Client: The target is a bacterial VapC family toxin from a type II toxin-antitoxin system.

Target sequence: MCWLICCANIPAVAWFDALHEDEELAVSGYVVMELIQGCRNKAEQDRVQRELATYGVVWLSSTDCDQALDVFATYRFSHNAGVLDVLIGQTAVALGVPLHTFNQRHYSFIPGVQTIQPYTKSG

Starting minibinder: QRRRLRSPIRLFLVVFRPSGRLAVLMTQRADDEEELREIRRLFREIARDFEAAGYDVLLRSVVRNQ

Backbone model:
């Protein structure tokens, strides 16, 4: 089934509009910490943190962290597994939701993860 | 002495609605220069799309050990 993009010819906005209608988004606490590390100053950090208050911040349980460690250790060298990427993927598994990413190969090895590319990027 | 490898770089795309509320947060790791170039091109394309639709977009990067 092919959905028509009714409000824009812009792929990213159309993808976002379709998601926003039916879903609440949550943000991994590990991603938030990395984002803050990327902020250039306190004003930027304050803006980011203020706006993140509108989302549920998610943390893994200790059991989920143990699983993330096992996945990371298993795939670190065979798949160039990244710490944050494993934590993100494990969060998606724990929540039972698909992970929307253009970087599917960085997650596809994680048992139970389902990845969805947001749209076909020009190439 | 260990030879230096390119440090991994993680990019963030943060999109705010006109109201100021967070709409999208994307992040992607680049392990080499070719991958970094591709991710930067992709994130700039996405940013342009959202900016054209009236959203405010923040692009940032984090380098390991910085």
């Amino acid at each position: 089934m092919c959905w028509l993009i009714c409000c824009a010819n812009i792929p990213a906005v159309a993808w976002f509009d379709a998601l926003h209608e039916d879903e609440e988004l949550a943000v991994s606490g590990y991603v938030v910490m990395e984002l803050i590390q990327g902020c250039r100053n306190k004003a930027e950090q304050d803006r980011v943190q203020r706006e993140l208050a509108t989302y549920g911040v998610v943390w893994l349980s200790s059991t989920d962290c143990d699983q993330a460690l096992d996945v990371f250790a298993t795939y670190r060298f065979s798949h160039n597994a990244g710490v944050l990427d494993v934590l993100i993927g494990q969060t998606a598994v724990a929540l039972g939701v698909p992970l929307h990413t253009f970087n599917q190969r960085h997650y596809s090895f994680i048992p139970g993860v389902q990845t969805i590319q947001p749209y076909t990027k020009s190439g | 002495q260990r030879r230096r490898l390119r440090s991994p770089i993680r990019l963030f795309l943060v999109v705010f609605r006109p109201s100021g509320r967070l709409a999208v947060l994307m992040t992607q790791r680049a392990d080499d220069e070719e991958e970094l170039r591709e991710i930067r091109r992709l994130f700039r394309e996405i940013a342009r799309d959202f900016e054209a639709a009236g959203y405010d977009v923040l692009l940032r990067s984090v380098v390991r050990n910085q």

Where is the site?

Consultant: It is a mostly helical surface, met by the binder's three strands and helix. The structures and every gain or loss in binding are computed, with no measurement behind them. Residues are the binder's unless I label them as the target's, and each round is compared with the reference, the best design so far.

Client: What do L58E and S61I do in the third strand?

Consultant: They are expected to make a weaker binder, with no reliable placement on the target. L58 rests against target E44, so glutamate may introduce repulsion, though S61I could also contribute.

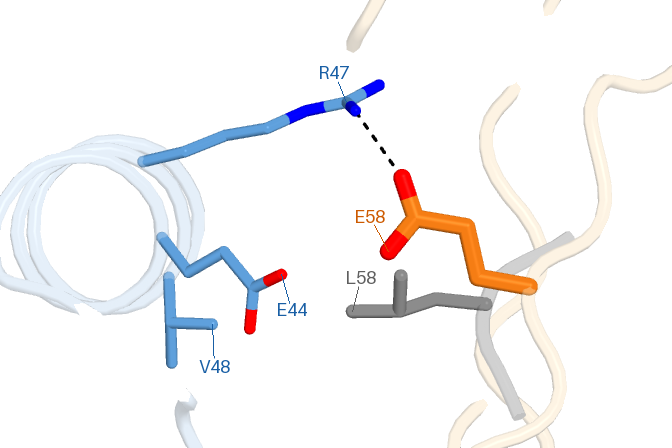
L58E near target E44 and R47, with the old side chain gray, the new orange and target residues blue. In every panel, a dashed line is a polar contact in that particular model; a bond that most other predictions lack is treated as absent in the text.

Client: And A23V with Q28E, in the second strand?

Consultant: This is expected to be a stronger binder and becomes the reference. V23 still meets target F16, while E28 trades packing against target N103 for hydrogen bonds to target T101 and the target's F102 backbone. Carboxylates accept such bonds well, but either edit could help.

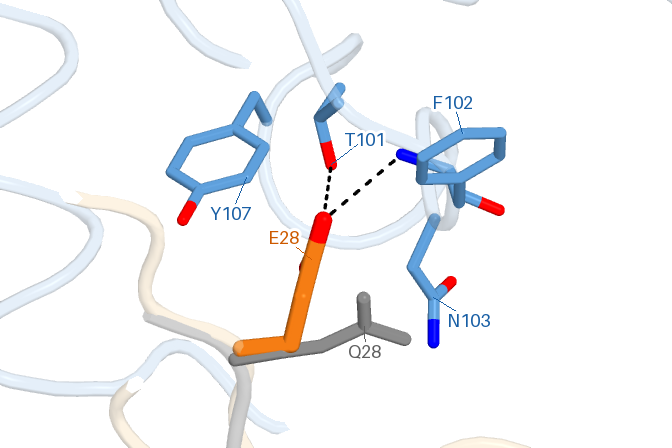
Q28E beside target T101, F102 and N103.

Client: What about R21I, L42Y and D49M?

Consultant: A much weaker binder is expected. The original residues touch target Y55, F102 and I10 respectively, but the variant has no dependable model, leaving the cause unclear.

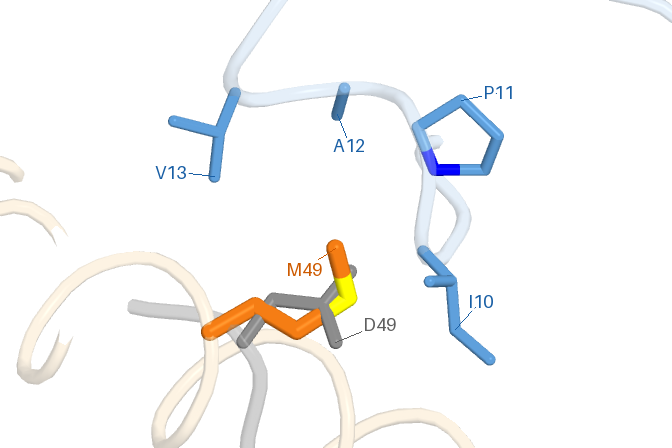
D49M near target I10 and V13.

Client: How do F12A and R17P fare?

Consultant: Expect a much weaker binder, its position unresolved. Alanine removes a first-strand ring lying against target E34 and L35, and proline removes the loop arginine that hydrogen-bonds to target H20. Either loss could matter.

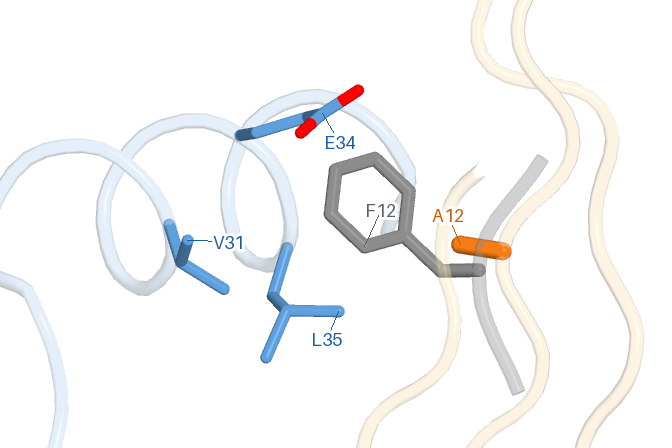
F12A beside target V31, E34 and L35.

Client: And F12H with Q66K?

Consultant: That is expected to be a weaker binder, again without a trustworthy pose. Q66 has no consistent contact, so suspicion falls on histidine, smaller and more polar than phenylalanine, beside target L35.

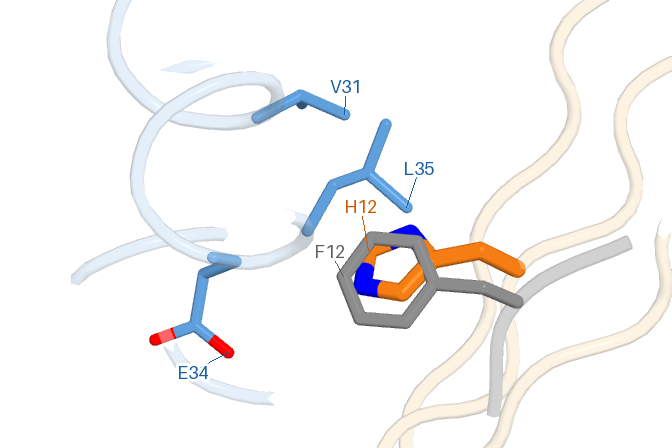
F12H beside target V31, E34 and L35.

Client: What follows from E28Q and R64M?

Consultant: The prediction is a weaker binder. Q28 loses the glutamate's hydrogen bonds, M26 leaves target F102, and loop residue 64 loses its salt bridge to target E34. This round cannot separate those losses.

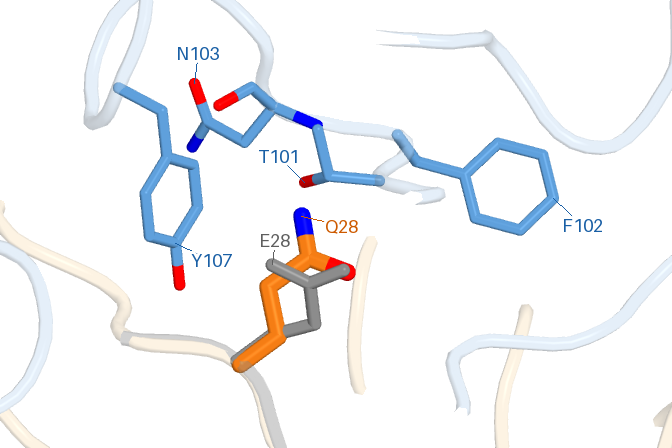
E28Q near target T101, F102 and N103.

Client: Suppose E28T, I46W and D56E come together?

Consultant: Predicted binding is about the same, so the reference stays. From the helix, W46 reaches target W15, F102 and P118, perhaps offsetting the hydrogen bonds lost at position 28. E56 preserves the salt bridge to target R47.

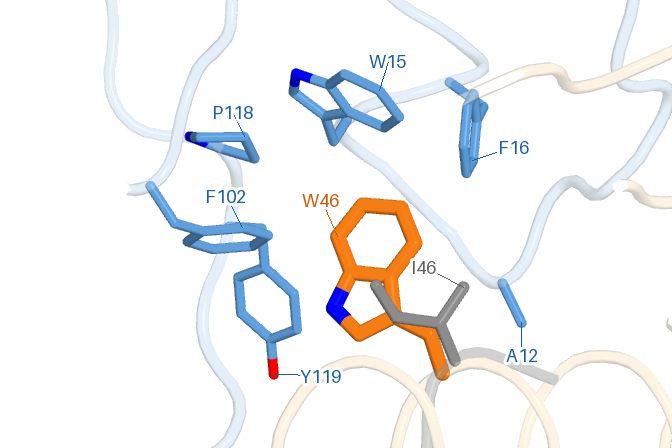
I46W among target W15, F102 and P118.

Client: What does V24M do alone?

Consultant: It is expected to give a stronger binder and is kept. The longer, flexible second-strand side chain touches target W15 as well as F16, plausibly filling that aromatic patch better. Hydrogen bonds also appear from the L22 backbone to target E51 and from E28 to target N103.

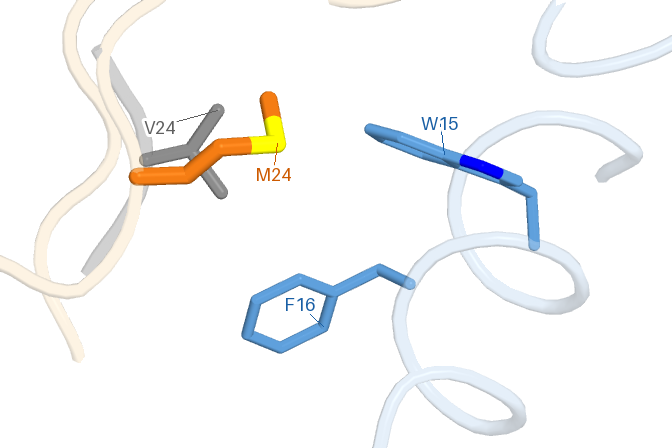
V24M beside target W15 and F16.

Client: And D31S with I46Y?

Consultant: A stronger binder is expected, and both edits carry forward. S31 retains the loop's hydrogen bond to target N80. Where isoleucine meets only target A12, tyrosine adds target W15 and F102 and hydrogen-bonds to the target's Y119 backbone. That makes it the likelier contributor.

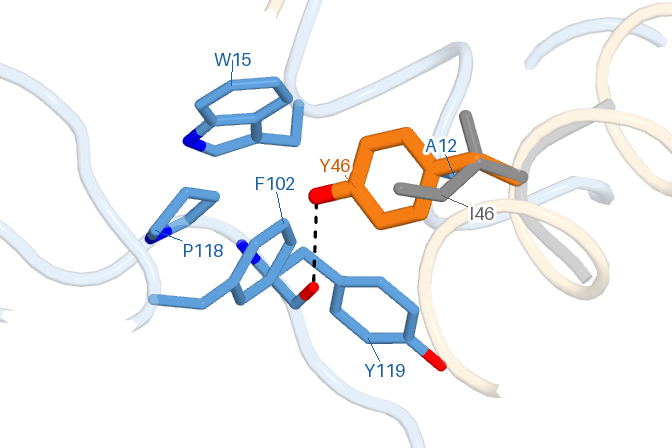
I46Y among target W15, F102 and Y119.

Client: How about F43W and V62Q?

Consultant: This is expected to be a much weaker binder. Q62 gains a hydrogen bond to target E34, but helix position 43 and E28 both stop packing against target F102. Tryptophan may be too bulky there.

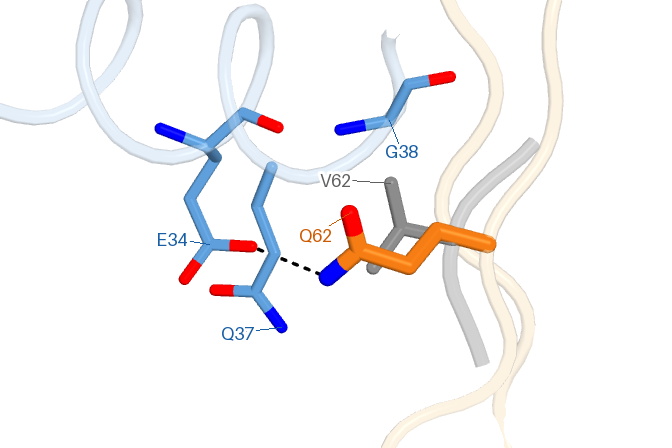
V62Q near target E34 and Q37.

Client: What happens with G20T and I39S?

Consultant: The pair is predicted to make a much weaker binder, with no convincing pose. Both original residues only graze the target, so contacts explain little. Losing a flexible loop glycine or a hydrophobic helix residue might disturb the fold.

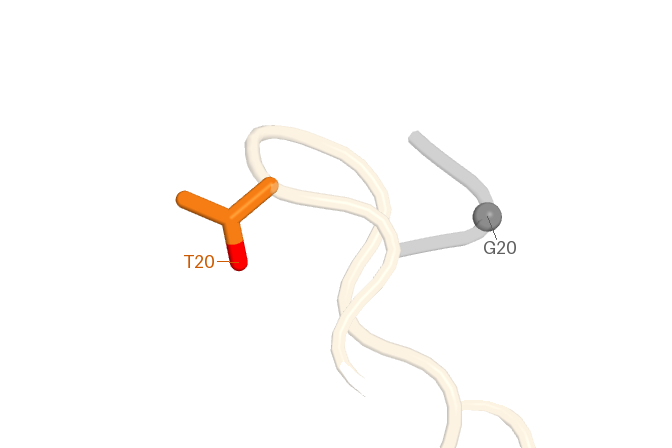
G20T, with the variant laid onto the reference pose.

Client: And R44E, A53E and R64G?

Consultant: Expected binding is essentially unchanged, and the reference stands. None of the new residues touches the target steadily. The salt bridge from R64 to target E34 disappears, suggesting it is dispensable, although new hydrogen bonds elsewhere may compensate.

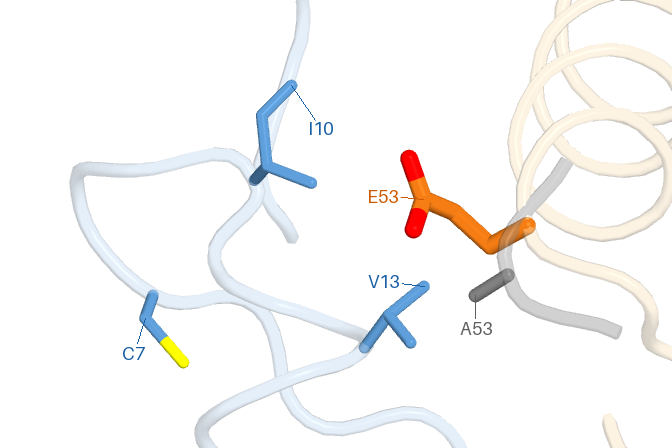
A53E near target C7, I10 and V13.

Client: What of V23L with M26I?

Consultant: They are expected to yield a much weaker binder. L23 still meets target F16, but I26 loses methionine's packing against target F102 and P118. A shorter, branched side chain may lack the reach.

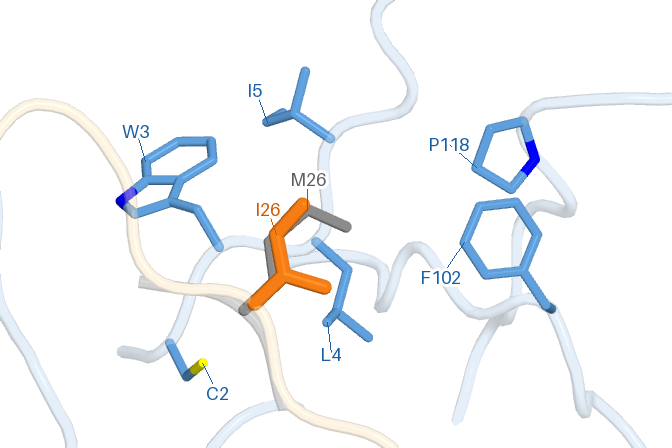
M26I with target W3, F102 and P118.

Client: How do I39T, A53E and R64G turn out?

Consultant: This is expected to be a stronger binder and becomes the reference. E53 lies against target I10, E28 regains its hydrogen bond to target N103, and Y46 adds packing against target Y119. Compared with the earlier trio, I39T is present and R44E absent, yet T39 only brushes target N103, so its own contacts don't explain the difference.

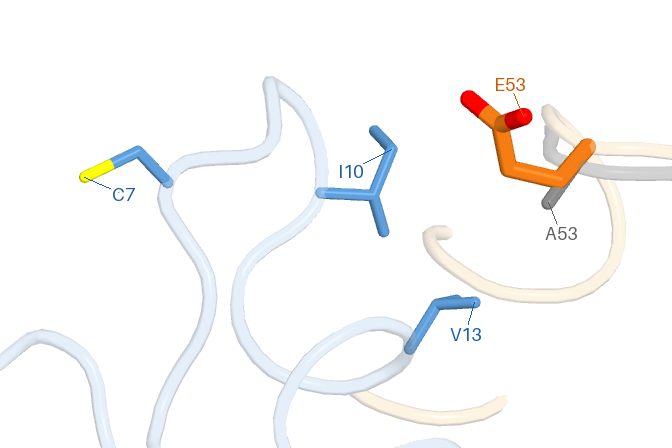
A53E near target C7, I10 and V13.

Client: What about R10Y, F12W and E28G?

Consultant: Expect a much weaker binder that cannot be placed reliably. The edits remove R10's charge pairing with target D85, enlarge the ring beside target L35 and delete E28's carboxylate. Any of these could be responsible.

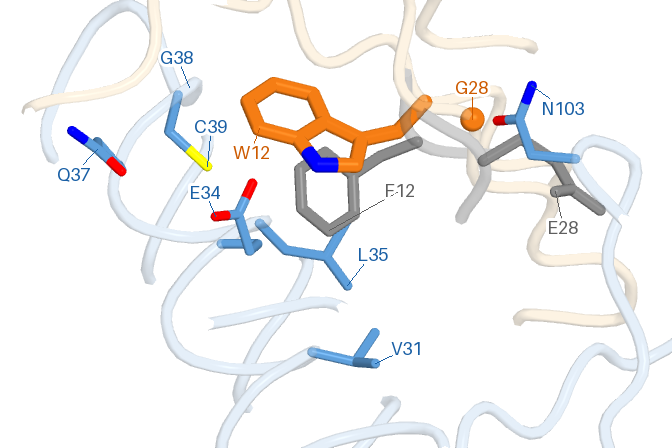
F12W and E28G with target E34, L35 and N103.

Client: And reverting with V23A and Y46I?

Consultant: A much weaker binder is predicted. I46 keeps only target A12, giving up the aromatic contacts and hydrogen bond. That supports tyrosine's value, though position 23 also loses a backbone hydrogen bond to target H20.

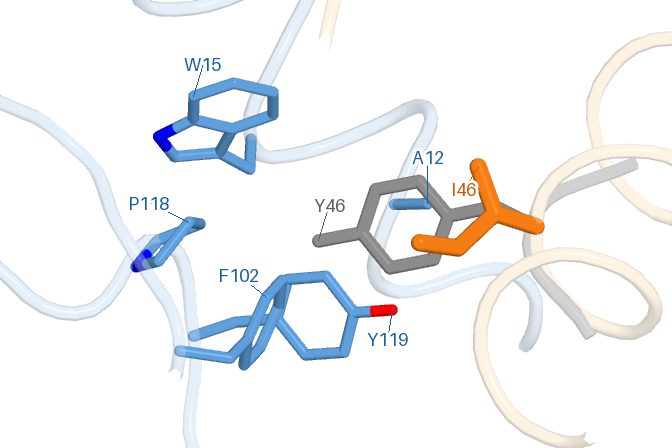
Y46I among target A12, W15 and F102.

Client: What comes of F16Y, L22H and V23M?

Consultant: The result is expected to be a much weaker binder. Y16 keeps its contacts, but the other two roughly swap partners: H22 moves to target F16, and M23 to target E51, L52 and Y55. This shift may unsettle the second strand, where M26 loses target P118.

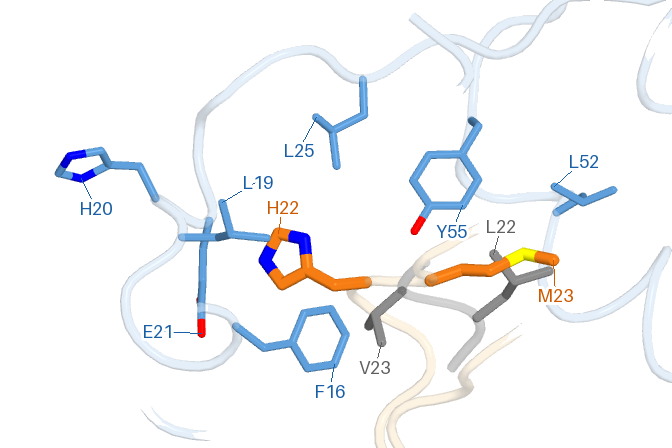
L22H and V23M near target F16, L52 and Y55, with the old binder laid onto the new pose.

Client: And F16D with F50P?

Consultant: They are expected to make a much weaker binder, with no credible pose. Aspartate puts negative charge near target E51, while proline removes a ring covering target A12, V13 and F16 and may kink the helix.

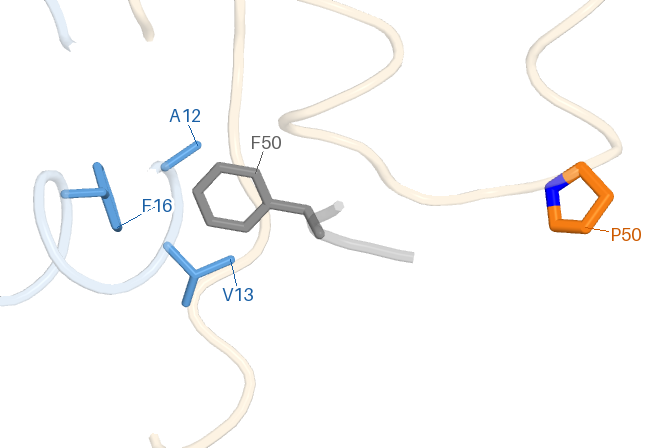
F50P near target A12, V13 and F16, with the variant laid onto the reference pose.

Client: Which design is best overall?

Consultant: The one carrying A23V, V24M, Q28E, D31S, I39T, I46Y, A53E and R64G. It has a confidently modelled interface and is expected to be a much stronger binder than the start.

Final sequence: QRRRLRSPIRLFLVVFRPSGRLVMLMTERASDEEELRETRRLFREYARDFEAEGYDVLLRSVVGNQ

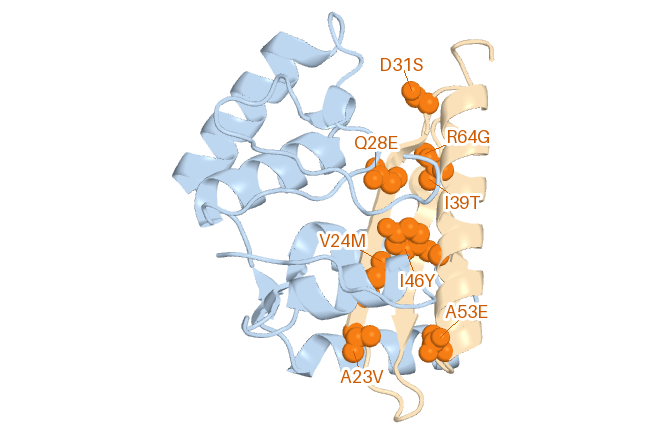
The final complex, target pale blue and binder pale orange, with changed side chains as orange spheres.

Client: So what does this target want?

Consultant: The predictions favor hydrophobic cover for target W15, F16 and F102: valine at 23, methionines at 24 and 26, phenylalanines at 43 and 50, and a hydrogen-bonding tyrosine at 46. F12, V14 and L25 cover a second patch around target L35. Among polar contacts, they favor glutamate at 28 facing the target's T101 to N103 loop, and retain arginines at 10 and 29 against target D85.

Only V24M is isolated, so the cautions are inferences. Avoid replacing F12, shortening M26, enlarging F43, placing acids at 16 or 58 near target glutamates, disturbing the loop at G20 and L22, or putting proline in the helix.